# Side-chain substitutions in an antibody Fv against a NifU family protein

The target was a NifU family protein.

Target sequence: MLMVTGNPIPKREMSKIPETATPPERMKALIETLNAYIAHYHGGSVEMVSFDGERLEVSLGGACEGCSLSEMTLQGWIKGTVQPFFPDLKEVVSAK

Starting Fv, with the heavy chain (HC) and light chain (LC) each numbered sequentially: VH: QVQLQQSGDDLVKPGASVKLSCKASGYTFTDFPIDWIKQRPGQGLEWIGRILPKLGVAYYNEIFKGKATLTVDISSSTAYIQLSSLSSEDSAVYFCAREKEFPFGLAYWGQGTSVTVSS VL: DIQMTQSPASLSASVGETVTITCRTSGDVYIPLAWYQQKQGKSPQLLVYNIDNLADGVPSRFSGSGSVTQYTLKISSLQPEDFGNYYCQHITLFQSTFGGGTKVEIK

Co-folded model of the target and the binder:
Amino acid sequence: MLMVTGNPIPKREMSKIPETATPPERMKALIETLNAYIAHYHGGSVEMVSFDGERLEVSLGGACEGCSLSEMTLQGWIKGTVQPFFPDLKEVVSAK
Amino acid sequence: QVQLQQSGDDLVKPGASVKLSCKASGYTFTDFPIDWIKQRPGQGLEWIGRILPKLGVAYYNEIFKGKATLTVDISSSTAYIQLSSLSSEDSAVYFCAREKEFPFGLAYWGQGTSVTVSS
Amino acid sequence: DIQMTQSPASLSASVGETVTITCRTSGDVYIPLAWYQQKQGKSPQLLVYNIDNLADGVPSRFSGSGSVTQYTLKISSLQPEDFGNYYCQHITLFQSTFGGGTKVEIK
């Protein structure tokens, strides 16, 4: 099975994802992993709204809402975290 | 009051393994990741990896996969790094560190443990 | 995958001068970045977190800034106690990278 784009998601996360997953399905699984981390350590939330291969749109909640500086930093952290697995990713934006 | 107390320095032989400890106090151990950092004599800082104590999940810098193994003992609030198949390139100071607040920087550092691999 | 290029590798400056240290990233995203000072034989100390926030107890002569791929630590009015090594660090969930370091020597 050929990976669609980018590097494989770390094996620990891949135990929950079929090898045939599409890029949006793989991104969604990765964002769910980030959400579990954010919810545990930060008190916020992140959900994938859409992903077309280059643009990832997320919905931020909880402690992540309402602070423009914190929101910009969190978007950058999300991009930096996922981009090694999706090298064609150009931007991460939040739905408002 | 957050403190990370590291184990004493070690002199070890090539090919051996060593396990270093980092005991945390002054906070709830499971609420924060622990990062490990290597510094060879006269060299810069290298990030080894991060362990999330509650989940027992570790993430590694690719160059340290197979060399370093990160573990925790939640009951003693202690993080560990095991270094295997030691060579002279593993002679370094090893630090543990904790973030101030996720994900914004390592505010609390252990004092470092020096590992010397002698021939 | 994010590469960090820290410059300069070393600098010498007089007390009272302003110096600037730069980290460039291979990614074109505004990422969390921290700056550290390390004195010889000591653990690193956090100076700046999340690009431009001073850590507790850090003098106001230190400042951080950054945009997209270029991040800067500025030391205004350099003091004798500021000599040492400086490192940047980017931070993600799965990976982190330190810059190569900058040695600051006081004339």

All structures and effects on binding were computed, and none was tested by experiment.

## Round 1: HC F102P and LC I31P

Two prolines were introduced together. HC F102, in CDR-H3, had rested against target Y37, I38, H42 and W77, while LC I31, in CDR-L1, had only grazed target G76. With both substitutions in place, the complex was predicted to be more stable, and the variant became the incumbent, the design on which further changes were made.

The Fv shifted on the target. HC P102 kept the contact with target Y37 and formed a backbone hydrogen bond to target H42, while HC E101 and F104 gained packing against target H42 and S68, respectively. Proline restricts the backbone and may have steadied either loop, but the two contributions could not be separated.

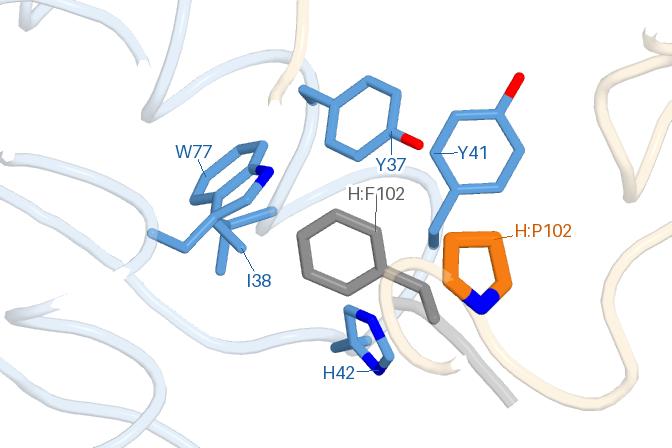
HC F102P beside target Y37, I38, H42 and W77, with the old side chain in gray, the new one in orange and target residues in blue. Here and below, any dashes link polar atoms that lie close in one sampled model; the text follows the consensus of the predictions, so the two can differ.

## Round 2: LC D28N and LC L93T

LC D28 had made a backbone hydrogen bond to target K79. LC L93, in CDR-L3, had nestled among target L34, Y37, W77 and T81. With D28N and L93T, predicted binding came out weaker than for the incumbent, and the pair was dropped.

LC T93 formed hydrogen bonds to target W77 and T81 but retained packing only with Y37, and LC N28 scarcely reached target K79. The new polar bonds may have been poor compensation for lost hydrophobic contact, although removing a negative charge near a lysine could also have mattered.

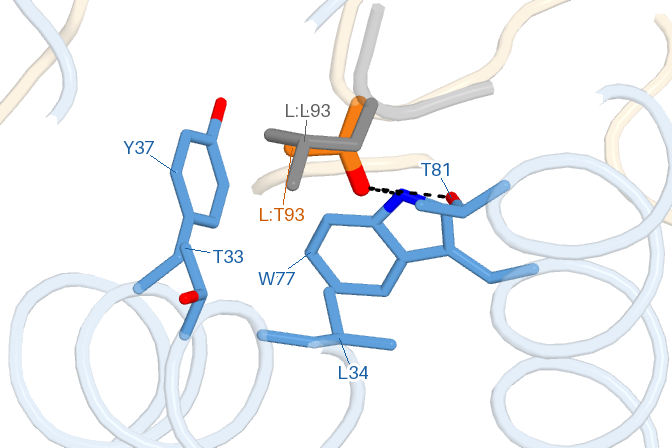
LC L93T with target L34, Y37, W77 and T81.

## Round 3: LC F94L

The ring of LC F94, in CDR-L3, had contacted target P10, E13, L30, T81 and F85. The predicted effect of F94L was much weaker binding, so the phenylalanine stayed.

No reliable bound arrangement emerged. Because leucine is also hydrophobic, the result suggested that this patch needed the size or flat face of the aromatic ring.

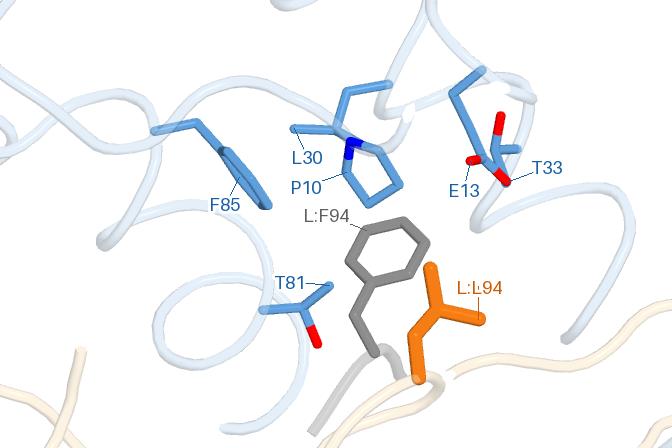
LC F94L, overlaid on the incumbent's pose, with target P10, E13, L30, T81 and F85.

## Round 4: HC F32L and HC V57W

HC F32, in CDR-H1, had brushed target Y41, and HC V57, in CDR-H2, had leaned on target R12. In the variant carrying F32L and V57W, the modeled hold on the target was far weaker, and the incumbent stood.

The Fv could not be placed with confidence. Tryptophan may have been too bulky for the valine's site, or the smaller leucine may have left CDR-H1 poorly supported.

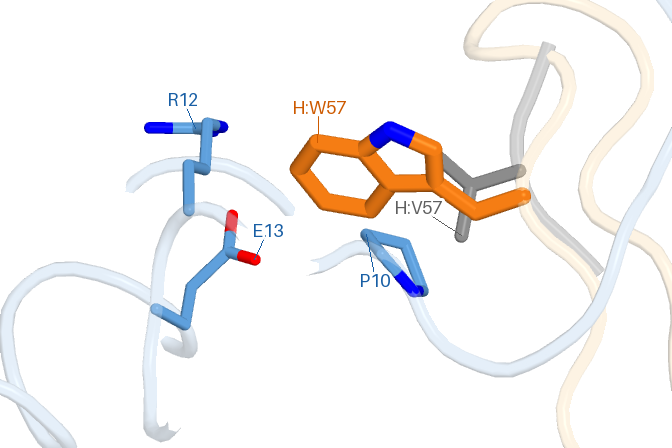
HC V57W near target P10, R12 and E13.

## Round 5: LC P32M

LC P32, in CDR-L1, had sat against target W77. The computed interaction between the target and the P32M variant suffered, and the substitution was set aside.

Methionine reached target G76 as well as W77, but the Fv moved. LC D28 exchanged its backbone hydrogen bond to target K79 for a salt bridge, HC P102 lost its packing with target Y37, and LC V29 lost its packing with target K79. Accommodating the longer side chain apparently cost more than it returned.

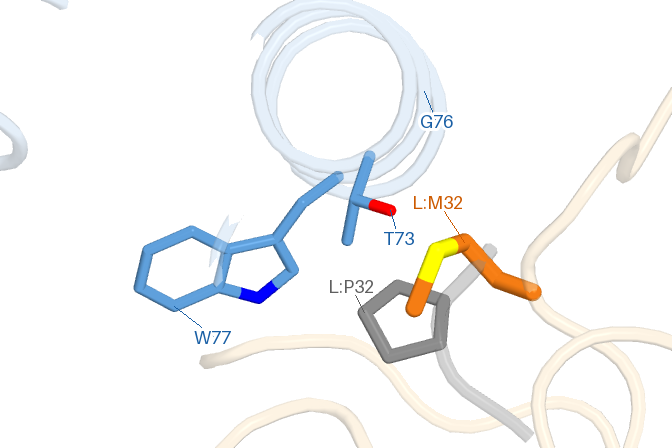
LC P32M with target T73, G76 and W77.

## Round 6: HC P103G

HC P103, in CDR-H3, had also lain against target W77. Relative to the incumbent, P103G greatly weakened the predicted association and was discarded.

The variant had no dependable binding geometry. Glycine removes the nonpolar ring and frees the backbone, so both the tryptophan contact and the shape of the loop were probably compromised.

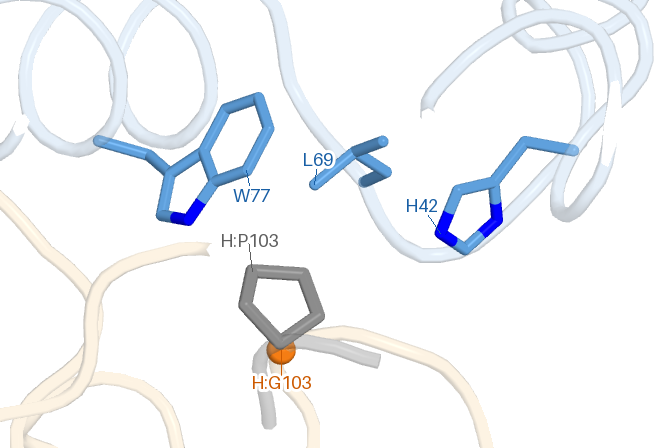
HC P103G, overlaid on the incumbent's pose, with target H42, L69 and W77.

## Round 7: HC P103G and LC L93P

HC P103G was next combined with LC L93P. Both original residues had touched target W77, and the leucine had also met target L34, Y37 and T81, bonding to the last through its backbone. Once the Fv acquired this pair, the complex was expected to be far less stable, and neither change was kept.

Again the placement was uncertain. Proline lacks a backbone NH and might have disrupted the bond to target T81, but P103G alone had been damaging enough to obscure any effect of L93P.

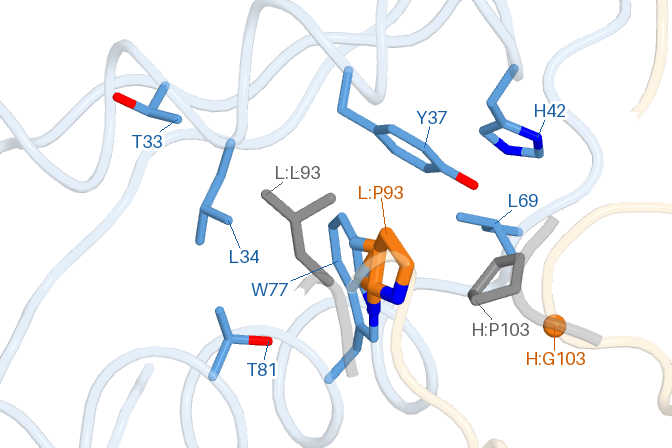
LC L93P and HC P103G with target L34, Y37, L69, W77 and T81.

## Round 8: HC P33R and HC E101L

HC P33, in CDR-H1, had contacted target Y41. HC E101, in CDR-H3, had lain against target H42 and formed a hydrogen bond to it. With P33R and E101L, computed binding came out far weaker than for the incumbent, which was retained.

There was no trustworthy complex to inspect. Leucine cannot make the glutamate's side-chain hydrogen bond, and a long, charged arginine may have fitted badly where a compact proline had been. Either could have been responsible.

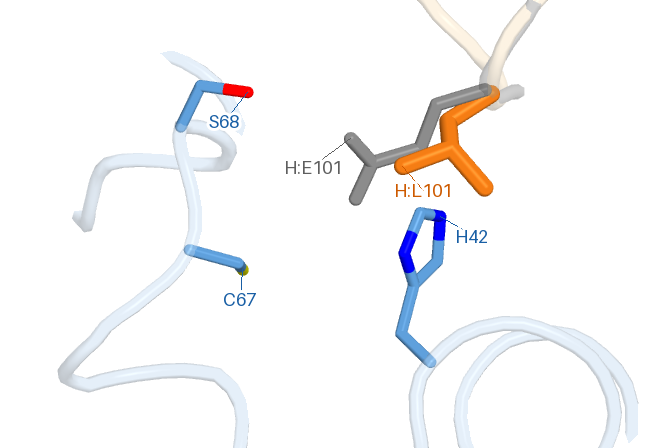
HC E101L, overlaid on the incumbent's pose, with target H42, C67 and S68.

## Round 9: HC E99L and HC E101T

Two CDR-H3 glutamates were replaced: HC E99, which had lightly touched target Y37, and HC E101, the partner of target H42. The expected effect of E99L with E101T was a large loss of binding, and both were rejected.

The model yielded no convincing complex. Threonine is polar but may have been too short to stand in for glutamate. This agreed with round 8, although HC E101 was not changed alone in either case.

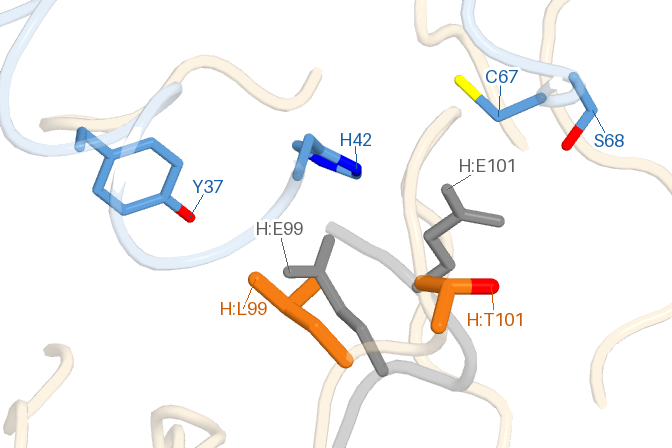
HC E99L and E101T, overlaid on the incumbent's pose, with target Y37, H42, C67 and S68.

## Round 10: HC K54T and HC P103Y

HC K54, in CDR-H2, had rested on target H40, and HC P103 on target W77. In the variant with K54T and P103Y, the predicted grip on the target was much weaker, leaving the incumbent in place.

New contacts could not be assigned reliably. Poor results with both tiny glycine and large tyrosine suggested that HC position 103 depended on proline's particular shape, though the loss of the lysine may have contributed here.

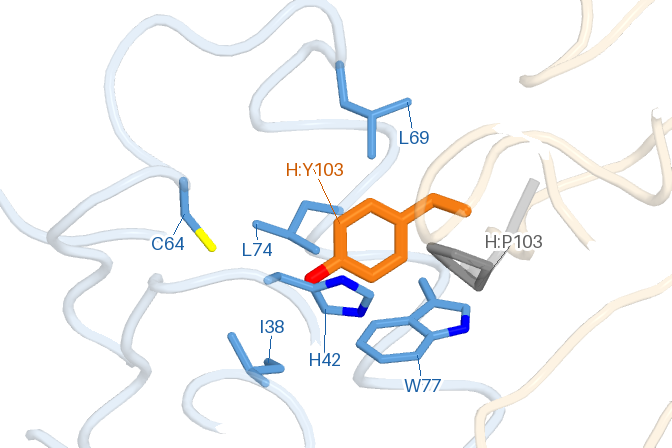
HC P103Y among target I38, H42, C64, L69, L74 and W77.

## Round 11: HC D31N

HC D31, in CDR-H1, had made only glancing contact with target Y41. The modeled interaction suffered when it became asparagine, and D31N was not adopted.

The local contact remained marginal, but the Fv shifted. LC Y30 gained contact with target G76, while target K79 lost its hydrogen bond with LC D28 and its packing with LC V29. Nothing at the substituted site explained these distant changes.

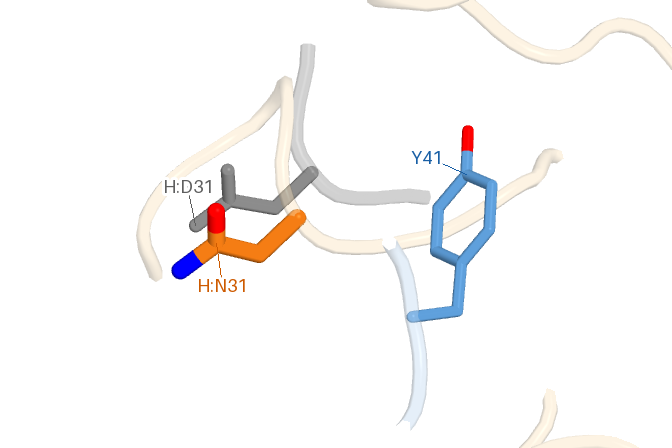
HC D31N beside target Y41.

## Round 12: HC P53I and HC G56R

Neither HC P53 nor HC G56, both in CDR-H2, had touched the target consistently. Relative to the incumbent, P53I with G56R strengthened the predicted association, and both were carried forward.

HC R56 lay against L2 and V4 in the target's N-terminal loop, whereas HC I53 only skimmed target Y41. As the Fv repositioned, the unchanged HC L55 settled against target Y37, H40 and Y41, although the LC gave up some packing with target K79 and E13. The benefit plausibly came from a reshaped loop that presented its leucine to an aromatic surface, and it could be assigned only to the pair.

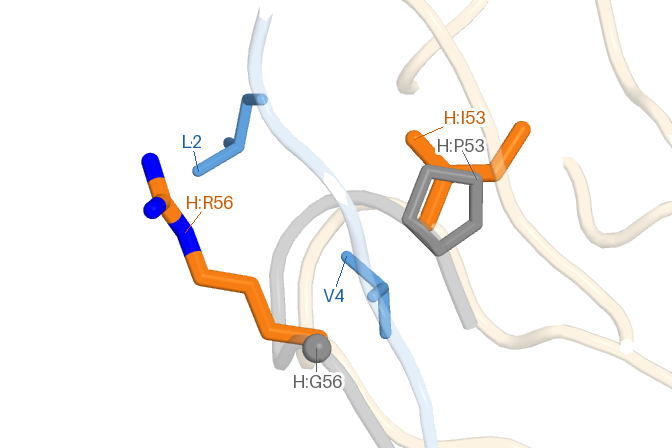
HC G56R and P53I with target L2 and V4.

## Round 13: HC F104L

HC F104, in CDR-H3, had contacted target S68 and L69. With F104L installed, the complex was predicted to be more stable, and this variant became the incumbent.

Leucine kept only the contact with target L69. A smaller aliphatic group may have fitted that neighbor more comfortably, but no added contact accounted for the gain.

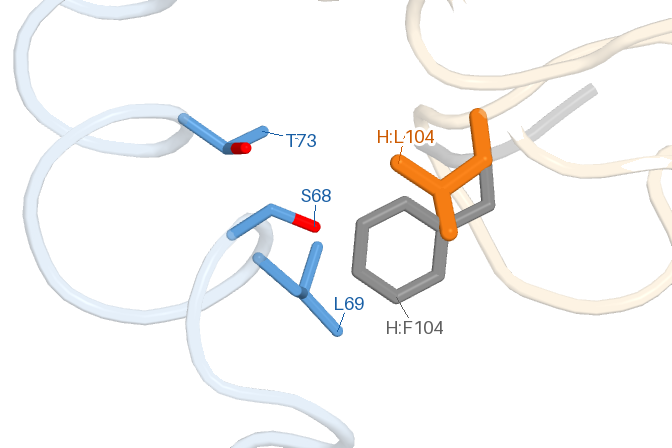
HC F104L with target S68, L69 and T73.

## Round 14: HC R56K

In the updated incumbent, HC R56 had only brushed target L2, V4 and T5. With R56K, predicted binding came out about equal, so arginine remained.

Lysine found no lasting partner, while HC E101 picked up a contact with target C67. The arginine's own contacts therefore seemed to matter little. Both residues are positive, so the role of charge remained untested.

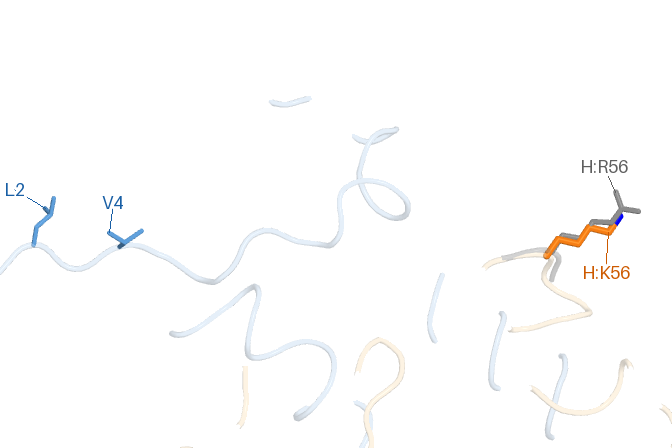
HC R56K near target L2 and V4.

## Round 15: HC T30I and HC P102L

At this stage HC T30 had grazed target Y41, and HC P102 had made only light contact with target Y37 and H42. The computed effect of T30I with P102L was much weaker binding, and the pair was discarded.

HC I30 remained peripheral, and HC L102 pressed against target H42 and L69. Hydrogen bonds also appeared from HC K54 to the backbone of target H40 and from HC E99 to target Y37. These gains did not explain the outcome. Loss of proline's backbone restraint was one possibility, consistent with round 1, but a cost from T30I could not be excluded.

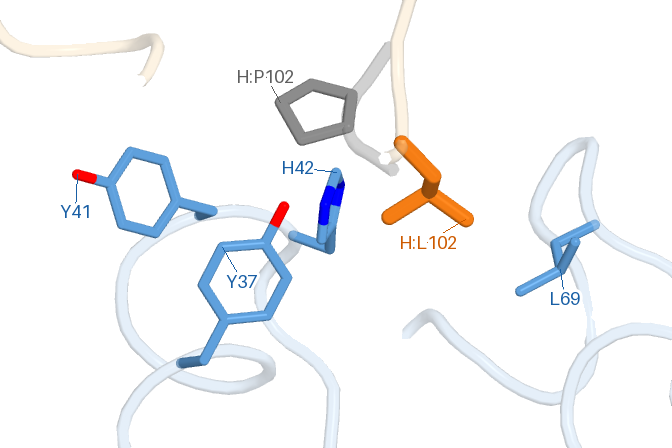
HC P102L with target Y37, Y41, H42 and L69.

## Round 16: LC P32M

LC P32 still lay against target W77, and P32M was tried again, now alongside HC P53I, G56R and F104L. In this variant the predicted hold on the target was stronger, and the substitution was kept.

Methionine contacted target T73 and W77, rather than G76 and W77 as in round 5. The salt bridge between LC D28 and target K79 appeared both times, so it could not alone explain the reversal. This time the Fv stayed in position and lost no contacts, suggesting that the altered HC let the methionine fit without disturbing the rest of the interface.

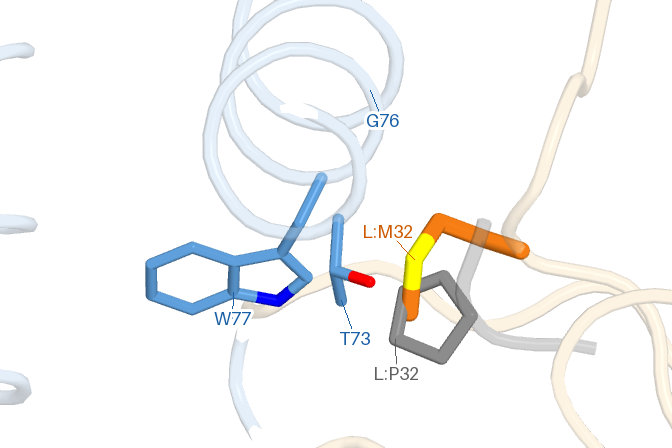
LC P32M beside target T73, G76 and W77.

## The resulting design

The best design came from round 16 and was predicted to bind far better than the starting Fv. It carried HC P53I, G56R, F102P and F104L, together with LC I31P and P32M.

Final sequence: VH: QVQLQQSGDDLVKPGASVKLSCKASGYTFTDFPIDWIKQRPGQGLEWIGRILIKLRVAYYNEIFKGKATLTVDISSSTAYIQLSSLSSEDSAVYFCAREKEPPLGLAYWGQGTSVTVSS VL: DIQMTQSPASLSASVGETVTITCRTSGDVYPMLAWYQQKQGKSPQLLVYNIDNLADGVPSRFSGSGSVTQYTLKISSLQPEDFGNYYCQHITLFQSTFGGGTKVEIK

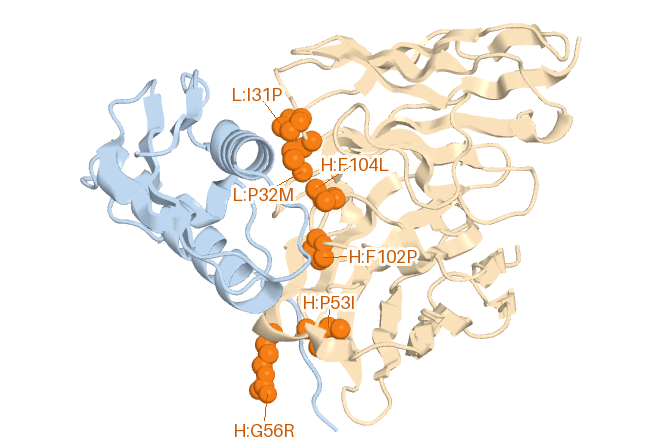
The whole final complex, with the target in pale blue, the Fv in pale orange and the substituted side chains as orange spheres.

## What the predictions favored

Against the target's helices, the predictions favored well-fitted hydrophobic side chains. These were an aromatic ring at LC 94 for target L30, T33, T81 and F85, and leucine at LC 93 for target L34, Y37, W77 and T81. Methionine at LC 32 suited target T73 and W77, but only after the HC had changed. Nearby, the acidic LC D28 paired with target K79.

In CDR-H3, they favored proline at HC 103 against target L69 and W77, and leucine over phenylalanine at HC 104. Support for proline at HC 102 and for glutamate at HC 101, which ended up hydrogen-bonded to target S68, came only from paired substitutions. The same was true of the CDR-H2 arrangement that laid HC L55 across target Y37, H40 and Y41. HC 56 accepted either arginine or lysine.

The clearest changes to avoid were shrinking LC F94, replacing HC P103 with glycine and neutralizing HC D31. Paired substitutions also cast doubt on a polar residue at LC 93 and on bulky ones at HC 33 and 57. Overall, the predictions appeared to favor nonpolar packing from a proline-rich CDR-H3 and its neighboring loops, and extra contacts alone did not ensure a better design.